The target is a phage envelope protein from Bacillota: MEFTLEAIQEAQKKYTGPDFPRLIREFKKLGMVTNIYDLKTGLITYENKLGEKIEVKGNIESKVNDISSKESALVALKRNQVGESDFLTFCREIAEAGIYRWVSDLDKMTCSYYDLKEQILIVEKIPTV

The starting design is a 64-residue minibinder: MTLSEAFDELYKLAKEKGKMTPKVLRLKRIVDFAKKAPDGNPPPELKYNENLRLTEELIKELKQ

The binder's N-terminus lies against target D19 and R22. Its second helix spans target P18 and the stretch from V82 to D86, the following loop covers target F87, and its third helix reaches target F90, Q81, P21 and the region around E124. All structures and binding outcomes described here are computed, with none measured. Each candidate makes one or more changes to the current lead, initially the starting design.

The first candidate tries P38→F/P44→Y, and predicted binding drops sharply. The binder's loop proline originally rests on target F87, and its helix 3 proline on target N80. With aromatics in both places, no reliable pose emerges. Added bulk or lost rigidity could be responsible, at either position.

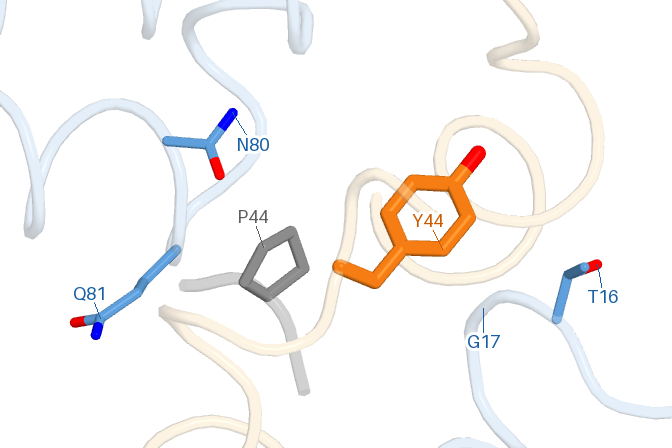
P44→Y near target T16, G17, N80 and Q81, with the old side chain gray, the new one orange and target residues blue. Each close-up shows one of several predicted models, with close polar atoms joined by dashes; the text counts only contacts that most of the models share.

When V31→W/L46→Y is modeled, the complex is strongly destabilized. Binder V31, in helix 2, normally meets target P18, while L46, in helix 3, lies against target E124 and I126. The variant cannot be placed with confidence, which suggests that at least one site lacks room for a large ring.

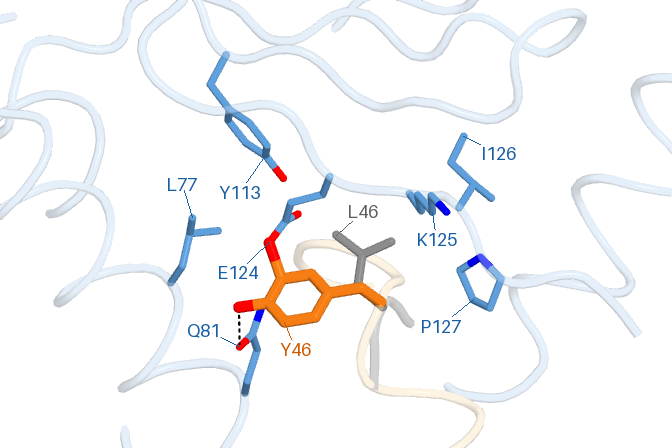
L46→Y near target Q81, Y113, E124 and I126.

When E45→A/L46→A is introduced, predicted binding improves greatly, and this candidate becomes the current lead. In helix 3, the glutamate only grazes target F20, P21 and their neighbors, as does its replacement. Alanine at 46 gives up leucine's close contact with target E124 and I126. Meanwhile, binder D39 gains hydrogen bonds to target Y37 and the N59 backbone. Smaller side chains may let the helix settle, though neither change can be credited alone.

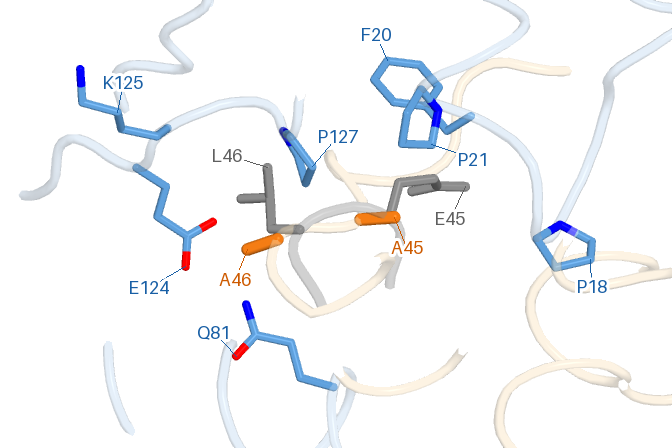
E45→A/L46→A near target F20, P21, E124 and P127.

K47→T gives a worse predicted binder. Threonine keeps lysine's helix 3 contact with target Q81 and adds a hydrogen bond to it. However, the pose shifts, and binder L3 and S4 lose their hydrogen bonds to target D19. New contacts from binder T2 and L3 apparently do not compensate.

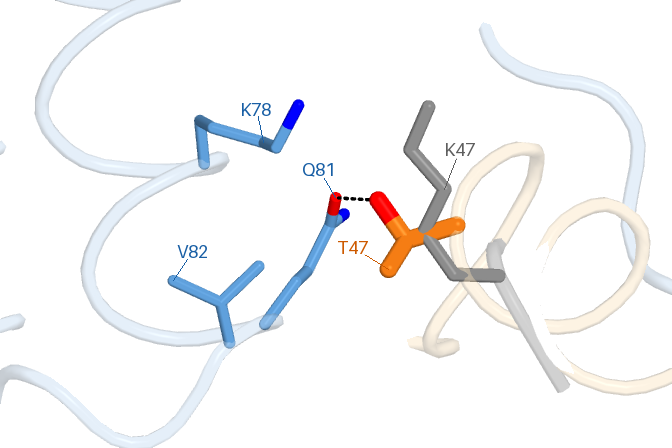
K47→T near target K78, Q81 and V82.

With D39→G, binding rises in the model, and the change is carried forward. The loop aspartate hydrogen-bonds to target Y37 and N59, whereas glycine only brushes target Q12 and L23. Binder P38 now reaches target G58. Greater backbone freedom, or no longer having to strip water from a charge, may outweigh the lost bonds.

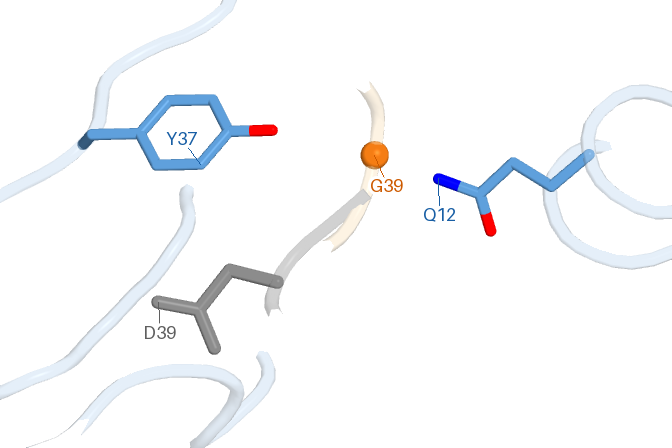
D39→G near target Q12 and Y37, with the old binder laid onto the new pose.

When P42→V is modeled, the complex is markedly destabilized. Proline, at the start of helix 3, lightly touches target W102; valine instead skims target F20, N80 and F87. Far away, binder L3 and S4 trade their bonds to target D19 for backbone bonds to P18. Proline probably matters for shaping the turn into the helix.

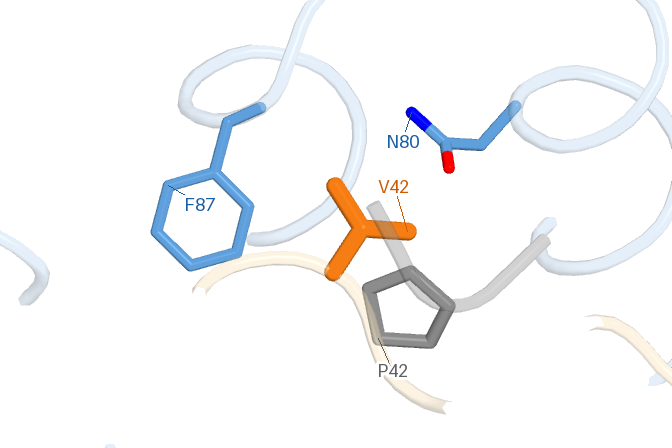
P42→V near target N80 and F87, with the old binder laid onto the new pose.

Introducing K35→M/A45→L makes predicted binding decline steeply. In helix 2, methionine meets target P18 just as lysine does. In helix 3, leucine keeps alanine's contact with target F20 and extends to P18. Crowding around that proline is plausible, but the two effects cannot be separated.

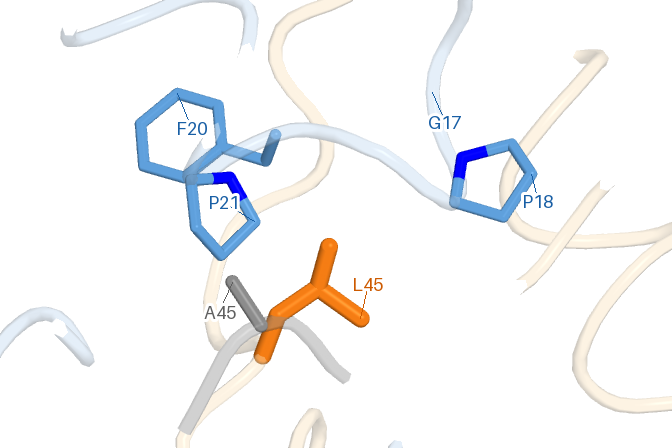
A45→L near target G17, P18, F20 and P21.

S4→A brings essentially no change in predicted binding, and the current lead stays. At the start of helix 1, serine bonds to target D19 through both backbone and side chain. Alanine keeps the backbone bond, while binder Y48 gains hydrogen bonds to target D19 and R22. The hydroxyl appears dispensable.

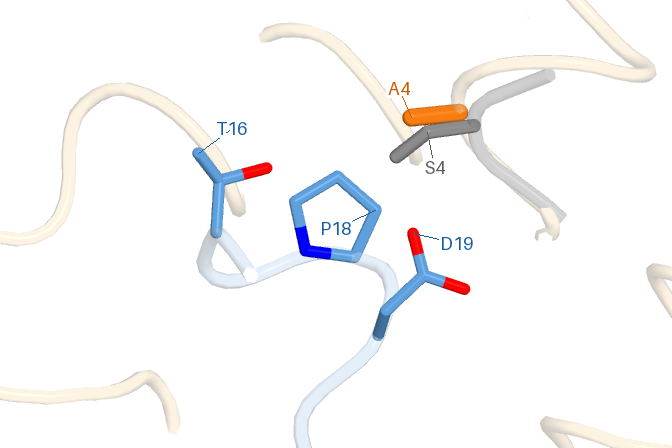
S4→A near target T16, P18 and D19.

The next candidate tries Y48→I, and modeled binding drops. The helix 3 tyrosine spans target P18, P21 and V129. Isoleucine keeps P21 and picks up target F20 but loses the other two, suggesting that this surface suits a long, flat ring better than a short, branched chain.

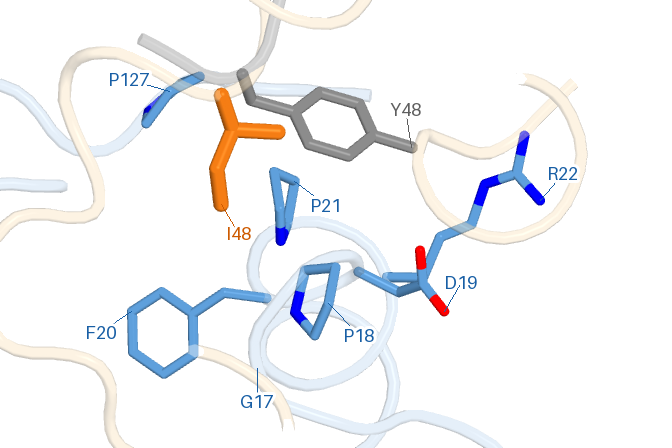
Y48→I near target P18, F20, P21 and R22.

When P43→L/P44→V is modeled, the complex is destabilized. Leucine preserves the contacts of binder P43 with target N80 and F90 and its backbone bond to Q81, and adds L77. Valine leaves target N80 and scarcely reaches P18. The cost could lie at position 44 or in reshaping the start of helix 3.

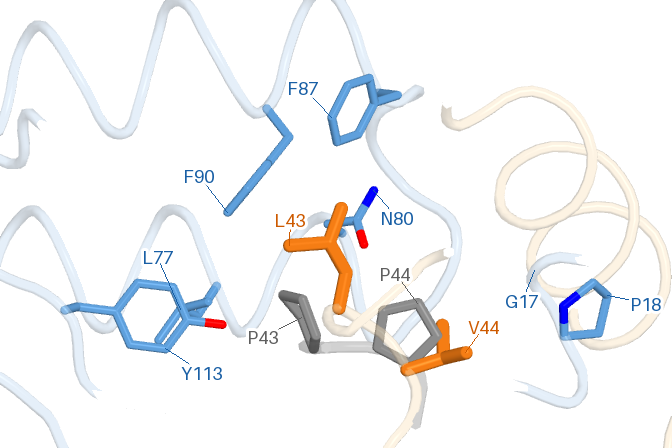
P43→L/P44→V near target P18, L77, N80 and F90.

When S4→F enters the current lead, predicted binding declines sharply. Phenylalanine leans on target P18, but the position loses its hydrogen bonds to target D19, including the backbone bond that alanine retains. A small residue seems necessary for the end of helix 1 to approach the aspartate.

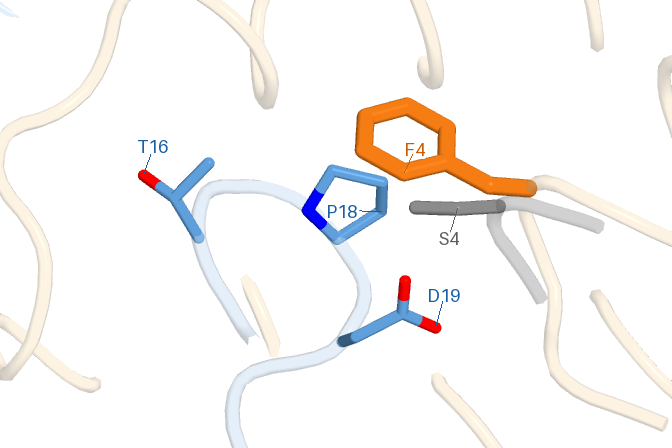
S4→F near target T16, P18 and D19.

N41→Q yields a weaker binder in the model. The loop asparagine makes only glancing contact with target F20 and F87. Glutamine, one carbon longer, presses on F20, while binder P38 loses target G58. The extra length may nudge the loop out of place.

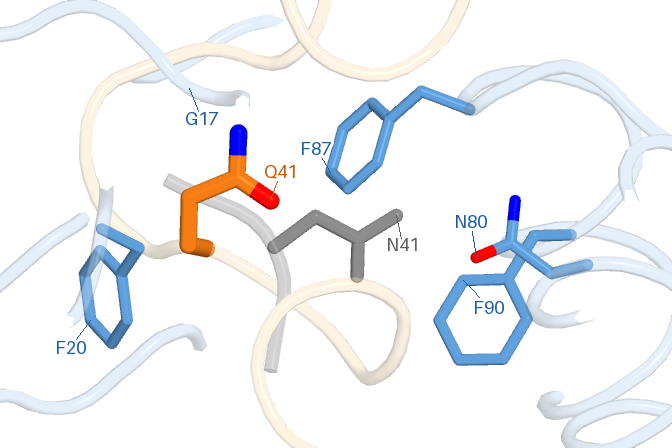
N41→Q near target G17, F20 and F87.

With A37→G, predicted binding drops. The loop alanine's methyl group sits on target F87, a ring that glycine hardly reaches. The pose shifts, and binder L3 and S4 lose their bonds to target D19. This small nonpolar contact may help position the whole binder.

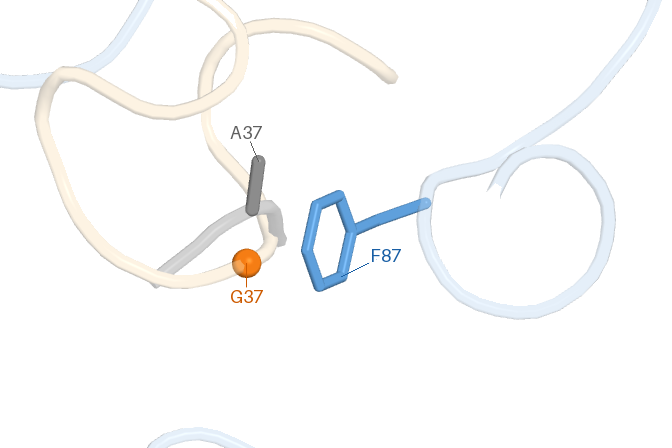
A37→G beside target F87.

When K35→L is modeled, the complex is severely destabilized. Leucine keeps the helix 2 contact with target P18 and adds T16, while binder R29 fits less closely against target G83. These differences do not explain so large a loss. Together with the earlier methionine candidate, the result hints that lysine's charged tip is useful here.

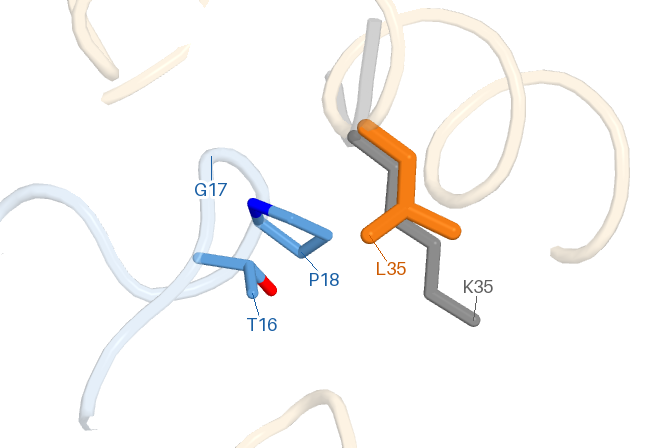
K35→L near target T16, G17 and P18.

Introducing A34→P causes a large decline in predicted binding. Both residues touch target G17 and P18, but proline lacks the backbone NH needed for helical hydrogen bonding and probably distorts helix 2. Consistent with this, binder F33 moves from target G83 toward N80 and F87, and binder K35 loses target P18.

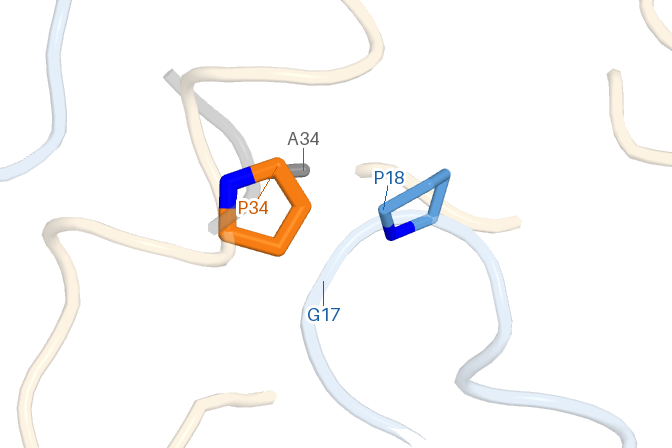
A34→P near target G17 and P18.

F33→N makes a worse predicted binder. The helix 2 phenylalanine covers target G83, S85 and D86. Asparagine keeps D86 and hydrogen-bonds to the G83 and S85 backbone, but binder R29 loses its own bond to G83. Broad coverage by a ring seems more valuable than these polar contacts.

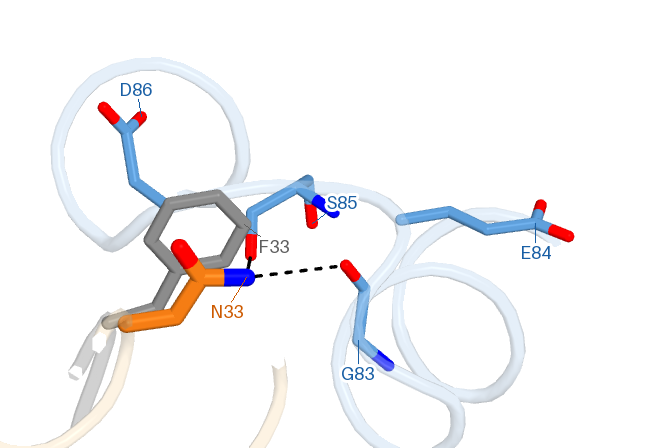
F33→N near target G83, E84, S85 and D86.

Another candidate tries P44→G; binding rises in the model, and it becomes the current lead. Proline rests on target N80, whereas glycine makes no lasting target contact. Nearby, binder A46 closes onto target E124. Removing the ring may let helix 3 seat better, in keeping with the poor showing of the pairs containing tyrosine or valine here.

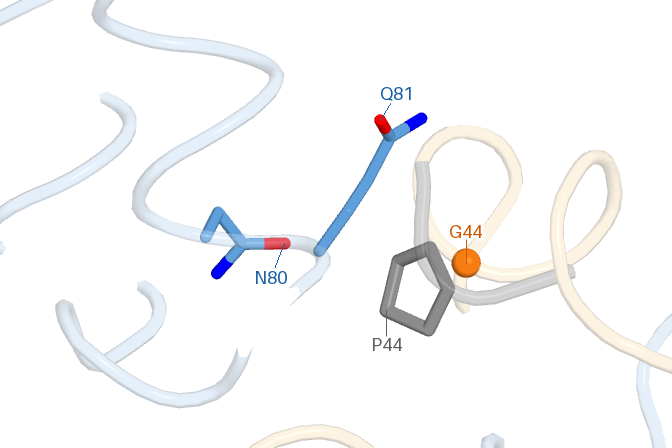
P44→G near target N80 and Q81.

When T2→I is modeled, the complex is stabilized, and the change is kept. Both residues lie against target Y15, D19 and R22 from the N-terminal loop, but isoleucine offers more nonpolar surface to the tyrosine ring and the arginine's carbon chain, a likely source of the gain. Binder P43 also gains contact with target W102, and binder A45 with target I126.

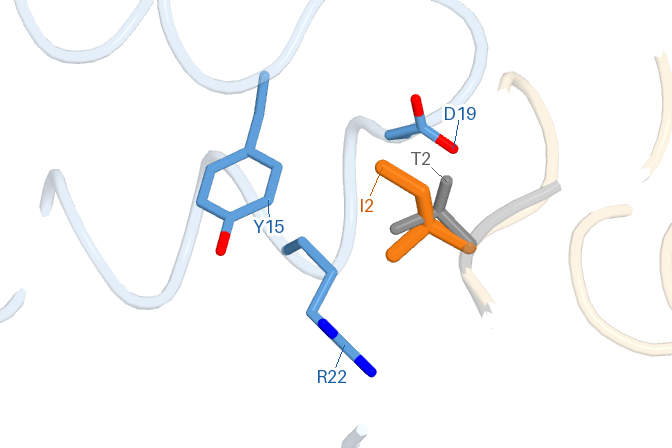
T2→I near target Y15, D19 and R22.

The best design overall carries T2→I/D39→G/P44→G/E45→A/L46→A. It is predicted to bind far better than the start, with a confidently modeled interface: MILSEAFDELYKLAKEKGKMTPKVLRLKRIVDFAKKAPGGNPPGAAKYNENLRLTEELIKELKQ

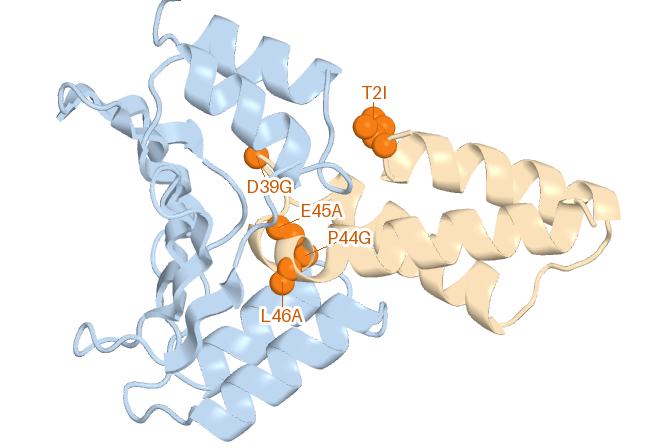
The whole final complex, with the target pale blue, the binder pale orange and side chains that differ from the start as orange spheres.

Against this target, the predictions favor a binder anchored at target D19 by the backbone of positions 3 and 4, with serine or alanine at 4 and a nonpolar isoleucine at 2. In helix 2, they favor an aromatic ring at 33 over target G83, S85 and D86, with alanine at 34 and lysine at 35 beside target P18. The loop fares best with alanine at 37 against target F87, asparagine at 41 and glycine at 39, whose backbone bonds to target Q12 in the final model.

In helix 3, the favored design keeps prolines at 42 and 43 against target F20, F90 and W102, followed by glycine at 44 and alanines at 45 and 46. Lysine at 47 meets target Q81, and tyrosine at 48 spans target P18, P21 and V129. The predictions discourage bulk at 4 and across 44 to 46, though most evidence for the latter comes from paired changes. They also disfavor proline at 34, a purely nonpolar side chain at 35, and new hydrogen bonds that displace existing contacts.